Q: The target is a DUF222 domain-containing protein from Chloroflexota, possibly just one domain of it: MNPLDEKTVEAVQQRAKDGRLGCADAFQIAGDLAVSPSMVGRAADALDVRLARCQLGLFGYGERKRIIVPAESVTADLEQAIREGLILGRLPCAVAWAIAVRFGIPRLEVASAAEKLEISLGQCQLGAF

The starting minibinder is: SNTLTRADFAALEALARYFREAERKGKRSLAKYYISRMFRAVGDGDARTLRRLNREFIRRLAQ

In silico complex, binder last:
């Protein structure tokens, strides 16, 4: 496990608002500083900063903790991609992102499809779930 | 470069197909080993390690 990076801790402190750091902001920090997303998640933990606005909609939306609603329907191709993407019974965050890129749809739409299929998401890249 | 790309995310999507192929071939332990390390590499943003692990997994799965 790599030691906490001081520049990453400073970036989280500067970007955090009301004790929260958005998932998209966390990934921006990781990109800007060339550190892993997990390093940014660890820095947030060390600062008691909560991760928020999960790009898959699972957590961090104020009074509504999650904003995922089941899709009304899921195309056969998307269902197949999701089911083929399962690892140990869950759809990993990174795989859900890859499916979004492949299908040209928002990440939240992949999460909504998984919810309709009653498939759990897992392995948050920042360590939140 | 050591930055995850769209191709790296596409490789992660393919990983589940390789896991199912490993199960079919009776190589579930091999798949679990590589999959867990590949997701750790993703979490660490370590694209070089991810690509190396992916190549090794595919090679060993093919025998």
């Amino acid at each position: 496990m790599n030691p906490l990076d001081e520049k990453t801790v400073e970036a989280v402190q500067q970007r955090a608002k009301d004790g929260r750091l958005g998932c998209a902001d966390a990934f921006q920090i990781a990109g800007d500083l060339a550190v892993s997303p997990s390093m940014v998640g660890r820095a947030a933990d060390a600062l008691d900063v909560r991760l928020a606005r999960c790009q898959l909609g699972l957590f961090g939306y104020g009074e509504r903790k999650r904003i995922i609603v089941p899709a009304e329907s899921v195309t056969a191709d998307l269902e197949q991609a999701i089911r083929e993407g399962l690892i140990l019974g869950r759809l990993p965050c990174a795989v859900a992102w890859a499916i979004a890129v492949r299908f040209g749809i928002p990440r939240l739409e992949v999460a909504s499809a998984a919810e309709k299929l009653e498939i759990s998401l897992g392995q948050c890249q920042l360590g939140a779930f | 470069s050591n930055t995850l790309t769209r191709a790296d995310f596409a490789a992660l999507e393919a990983l589940a197909r390789y896991f199912r192929e490993a199960e079919r071939k009776g190589k579930r332990s091999l798949a679990k080993y590589y999959i867990s390390r590949m997701f750790r590499a993703v979490g660490d943003g370590d694209a070089r390690t991810l690509r190396r692990l992916n190549r090794e997994f595919i090679r060993r799965l093919a025998q």

How does it sit on the target?

A: Its two helices have no reliably predicted placement there. All structures and binding effects discussed here are computed, and none comes from an experiment.

Q: The first mutant is R20F, in the binder's first helix, where Arg20 has no assignable partner. What happens?

A: It is predicted to diminish binding. The pose stays uncertain, so contacts cannot explain why, and the starting design remains the incumbent.

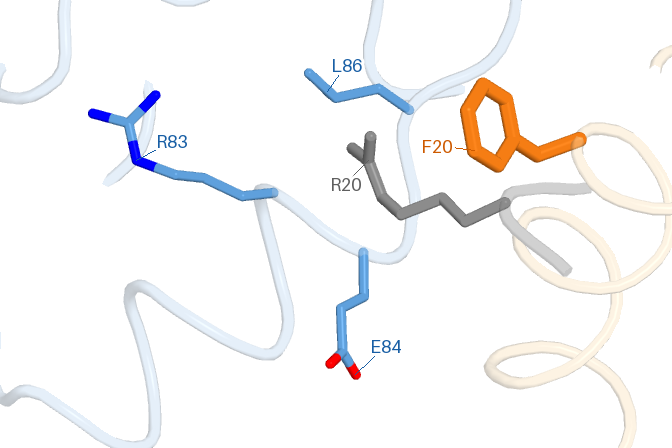
R20F is shown near target Arg83, Glu84 and Leu86, with the old side chain gray, the new one orange and target residues blue. The close-ups each come from a single predicted structure, whose polar contacts are dashed; the discussion ignores those that don't recur across predictions.

Q: What about A10W, which enlarges an alanine with no known contacts in the same helix?

A: This mutation is predicted to be damaging and is dropped. Tryptophan offers much more surface, but no dependable interface forms around it.

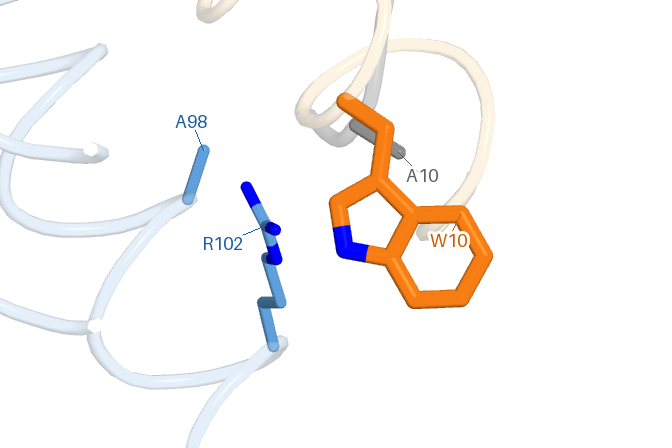
A10W is shown with target Ala98 and Arg102.

Q: R28I removes a charge from the second helix, again with no established partner. Does it matter?

A: It is predicted to be tolerated, with no real gain, so the incumbent stays. Ile28 makes no consistent contact with the target, which may explain the indifference.

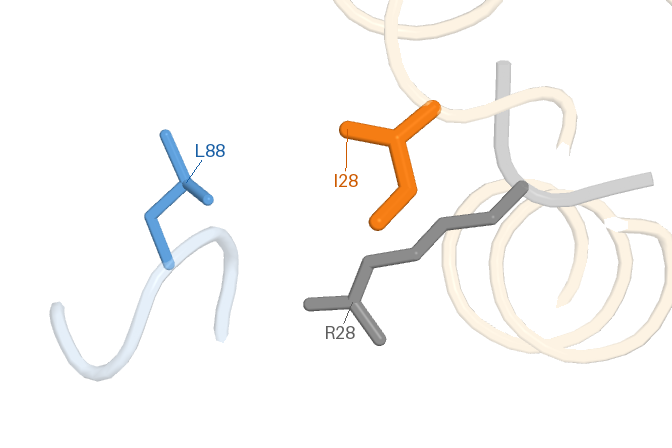
R28I appears beside target Leu88.

Q: And L15A, trimming a first-helix leucine whose contacts are unknown?

A: Predicted binding is essentially unchanged, and the mutation is not kept. The binder's placement is still unresolved, so this says little about the leucine's role.

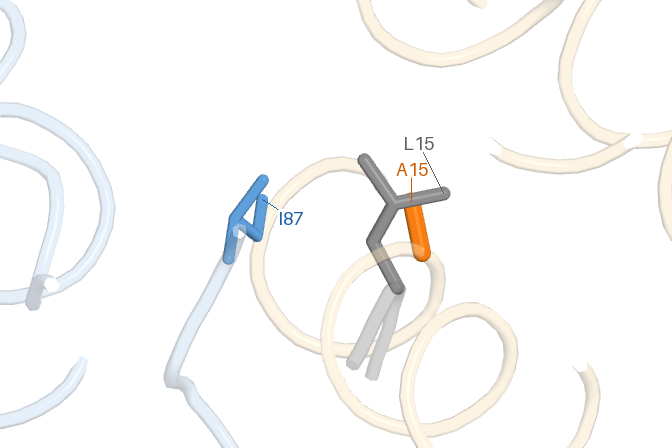
L15A is drawn with target Ile87.

Q: F39I swaps a second-helix ring, also without defined contacts, for a branched side chain. How does it fare?

A: The swap is predicted to diminish binding, so Phe39 stays. Lost aromatic surface might matter, but there is no trustworthy pose to confirm that.

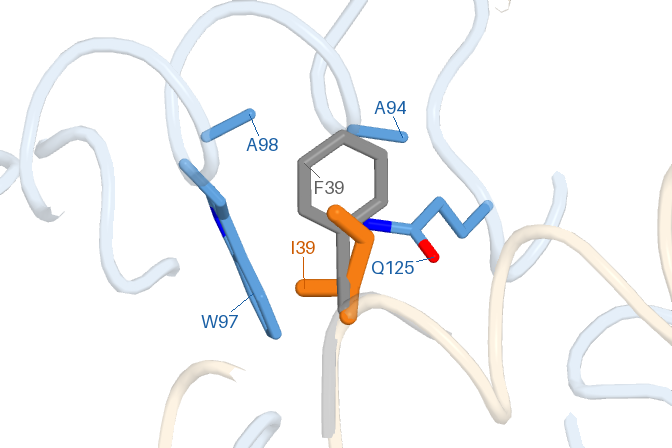
F39I is shown with target Ala94, Trp97, Ala98 and Gln125, the old binder overlaid on the new pose.

Q: R20S puts a small polar residue in place of the still unassigned Arg20. What follows?

A: Serine is predicted to be damaging too, and the pose remains unsettled. Since both a large and a small replacement lose, the arginine's charge or reach may be useful.

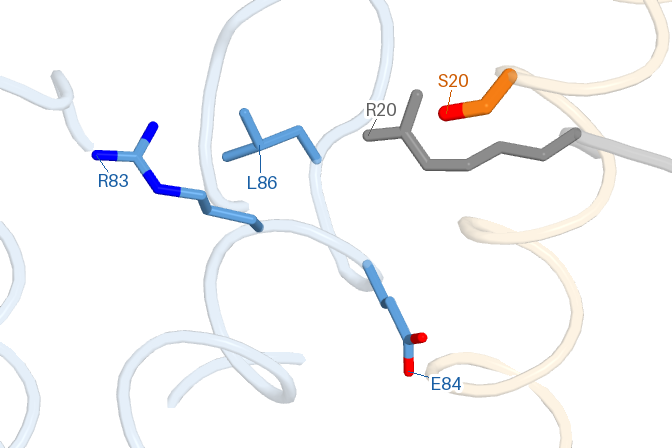
R20S is shown near target Arg83, Glu84 and Leu86.

Q: R17Q/R20H replaces two first-helix arginines, neither with a known partner. What is the result?

A: The pair is predicted to diminish binding and is discarded. That fits the other mutants at position 20, but with no reliable pose and two changes, neither can be singled out.

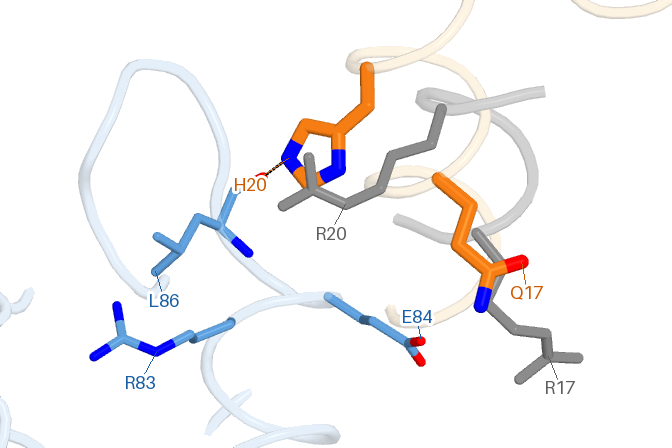
R17Q/R20H is shown with target Arg83, Glu84 and Leu86.

Q: What does L12F do to a first-helix leucine with no placed contacts?

A: It is predicted to be damaging, leaving the start as the incumbent. The docking is too uncertain to supply a reason.

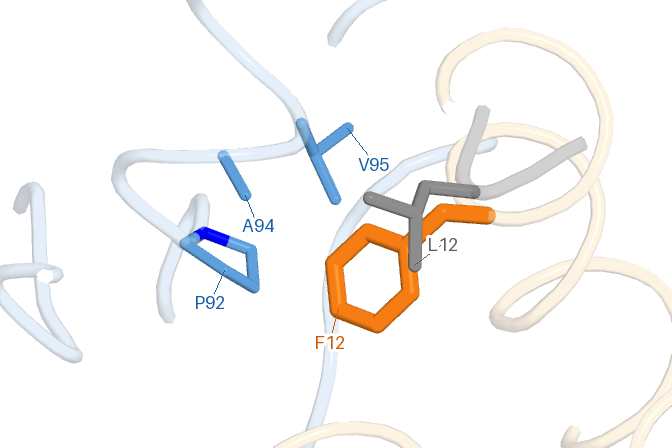
L12F appears with target Pro92, Ala94 and Val95.

Q: V42F enlarges a second-helix valine, likewise without defined contacts. What is the prediction?

A: It is predicted to boost binding greatly and becomes the incumbent. The binder now has a defined pose, with Phe42 resting against target Ala94, Trp97 and Gln125. The ring probably reaches a largely nonpolar patch that valine is too short to cover, anchoring the helix.

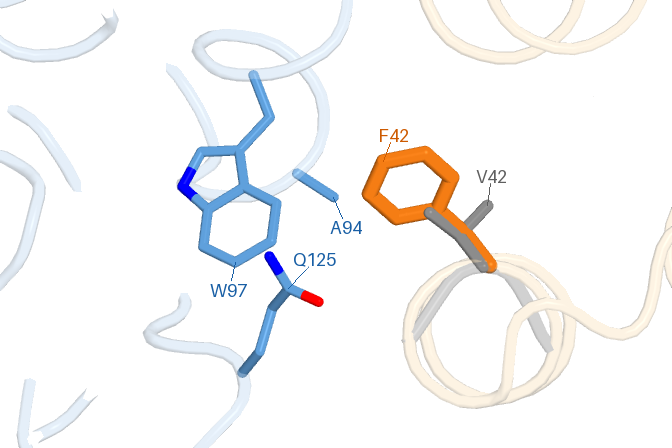
V42F is shown with target Ala94, Trp97 and Gln125, the old binder overlaid on the new pose.

Q: In that incumbent, binder Phe9 lies against target Ala98 and Val101, and binder Asp44 against target Ser36. What about F9V/D44E?

A: Together they are predicted to be severely damaging and are rejected. The defined pose disappears. Valine may be too small for the nonpolar patch, or glutamate too long for its site; this mutant cannot separate the two.

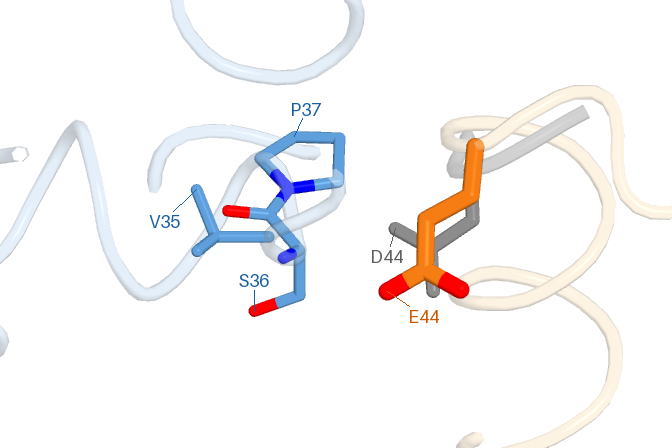
The D44E mutation of F9V/D44E is shown with target Val35, Ser36 and Pro37.

Q: Next is E23V/R40Y. Binder Glu23, in the first helix, grazes target Leu88, while Arg40, in the second, leans on target Ser36. How does it go?

A: Predicted binding is diminished, so V42F remains the incumbent. Val23 has no lasting contact, Tyr40 only brushes target Ser38, and binder Arg6 loses its hydrogen bond to the backbone of target Val101. Neither new side chain seems to find a surface to bury against.

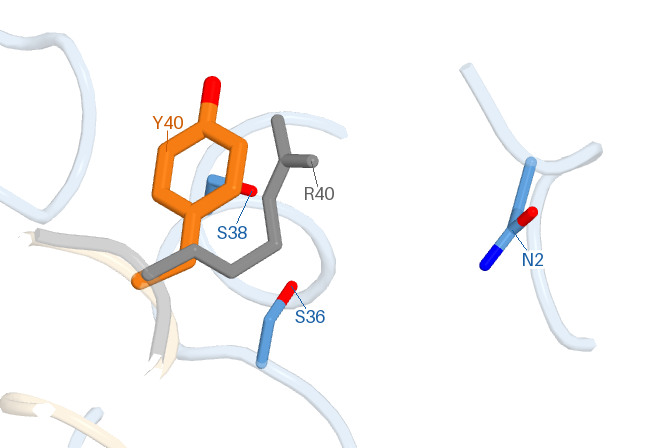
The R40Y mutation of E23V/R40Y is shown with target Asn2, Ser36 and Ser38.

Q: F42S replaces the ring touching target Ala94, Trp97 and Gln125 with serine. What happens?

A: This is predicted to diminish binding sharply, and Phe42 is retained. Ser42 keeps no stable contact, and binder Glu13 comes away from target Arg102. With valine and serine both far behind phenylalanine, this site appears to need a large hydrophobic group.

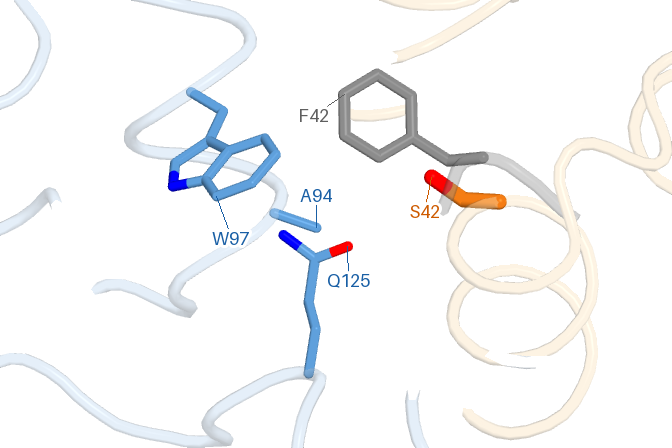
F42S is drawn with target Ala94, Trp97 and Gln125.

Q: F9Y adds a hydroxyl to the first-helix ring lying on target Ala98 and Val101. What is its effect?

A: It is predicted to be advantageous and joins V42F in the incumbent. Tyr9 touches the same residues, so the contacts do not account for the gain. Perhaps the hydroxyl suits a partly exposed position while the ring preserves the packing.

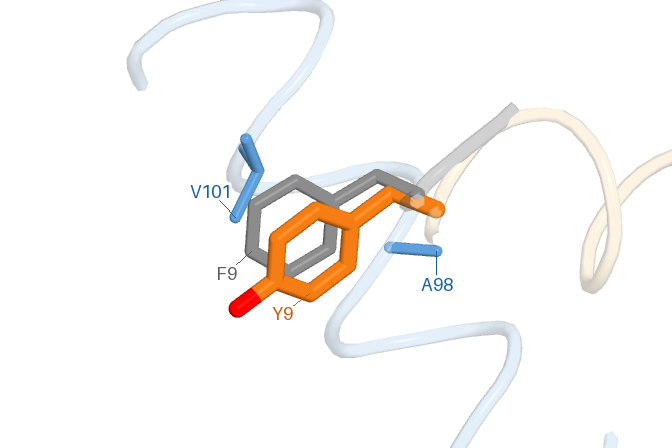
F9Y is shown with target Ala98 and Val101.

Q: Binder Ala16, in the first helix, sits against target Gly85. What comes of A16P?

A: Proline is predicted to be highly damaging and is not adopted. It touches target Gly85 and also Ile87, but binder Leu12 loses contact with target Ala94. Proline lacks the amide hydrogen needed for helical hydrogen bonding, so distortion probably outweighs the added contact.

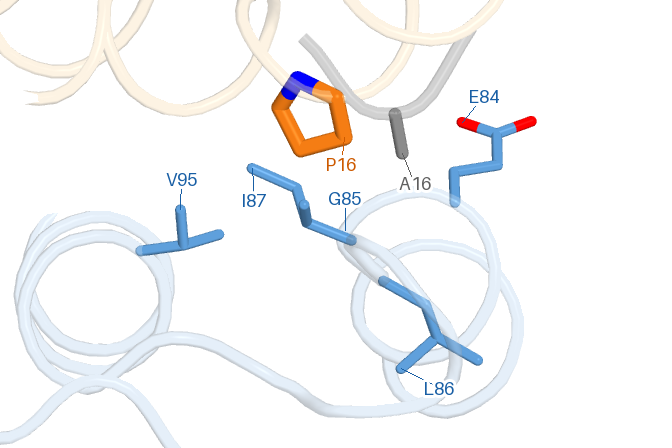
A16P is shown with target Glu84, Gly85, Leu86, Ile87 and Val95.

Q: R40Q/D44N neutralizes two second-helix charges. In the incumbent, Arg40 only skims target Ser38, and Asp44 contacts target Ser36. How does it compare?

A: The pair is predicted to boost binding substantially and is carried forward. Gln40 nestles against target Ser36, Pro37 and Ser38, hydrogen bonding to Ser38 and to the backbones of Ser38 and Gln125. Asn44 meets target Ala30 and Val35, hydrogen bonding to the latter's backbone. Meanwhile, binder Phe39 releases target Gln123, and Phe42 releases target Gln125.

Neutral amides can both donate and accept hydrogen bonds and cost less to bury than charges, which probably suits this exposed backbone. The credit belongs to the pair, since neither mutation appears alone.

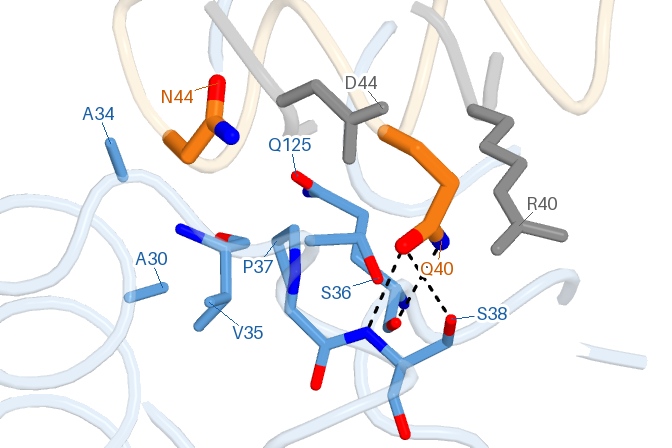
R40Q/D44N is shown with target Ala30, Ala34, Val35, Ser36, Pro37, Ser38 and Gln125.

Q: G43A adds a methyl to the second helix, where Gly43 lightly touches target Phe27, Pro37 and Gln125. What does that do?

A: It is predicted to be strongly damaging, so the incumbent stands. Ala43 presses on target Pro37, while binder Gln40 loses its contact with that proline and its hydrogen bonds to Ser38. Although alanine generally favors helices, its methyl seems to wedge the surfaces apart here.

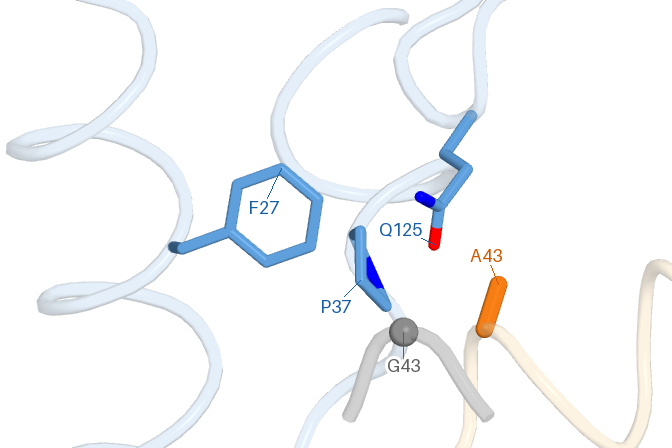
G43A is shown with target Phe27, Pro37 and Gln125.

Q: Which design is best overall?

A: F9Y/R40Q/V42F/D44N, which has a confidently modelled interface and is predicted to bind far better than the start: SNTLTRADYAALEALARYFREAERKGKRSLAKYYISRMFQAFGNGDARTLRRLNREFIRRLAQ

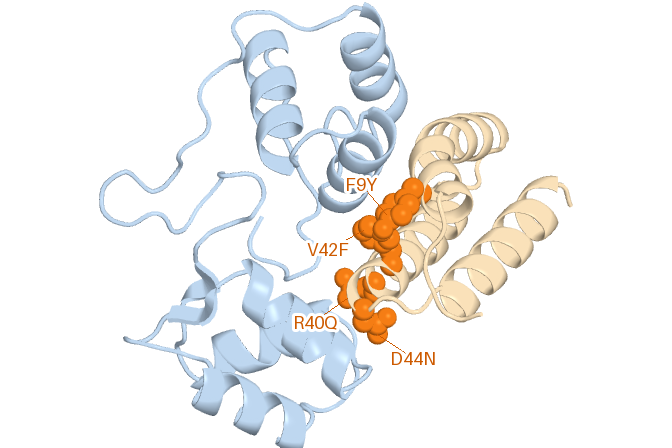
The final complex is shown with the target pale blue, the binder pale orange and the side chains that differ from the start as orange spheres.

Q: What does this target want from a binder?

A: The predictions favor hydrophobic coverage of the target helix bearing Ala94, Trp97 and Ala98. The clearest preference is a large ring at binder position 42, against target Ala94 and Trp97. Binder Phe39 extends that coverage to target Pro92 and Val95, Leu12 meets target Ala98, and position 9 prefers tyrosine to phenylalanine against target Ala98 and Val101.

Around this core, binder Phe19 and Ile35 contact target Ile87, Glu13 forms a salt bridge with target Arg102, and Arg6 hydrogen bonds to the backbone of target Val101, though no mutant tests these residues directly. Along target Val35 to Ser38, the predictions favor neutral amides at binder positions 40 and 44, with glycine at 43 allowing close approach.

They disfavor small side chains at binder position 42, added bulk at 43 and proline at 16. Replacing binder Arg20, Ala10, Leu12 or Phe39 also looks unfavorable, but that evidence comes from a few substitutions in designs without a settled pose.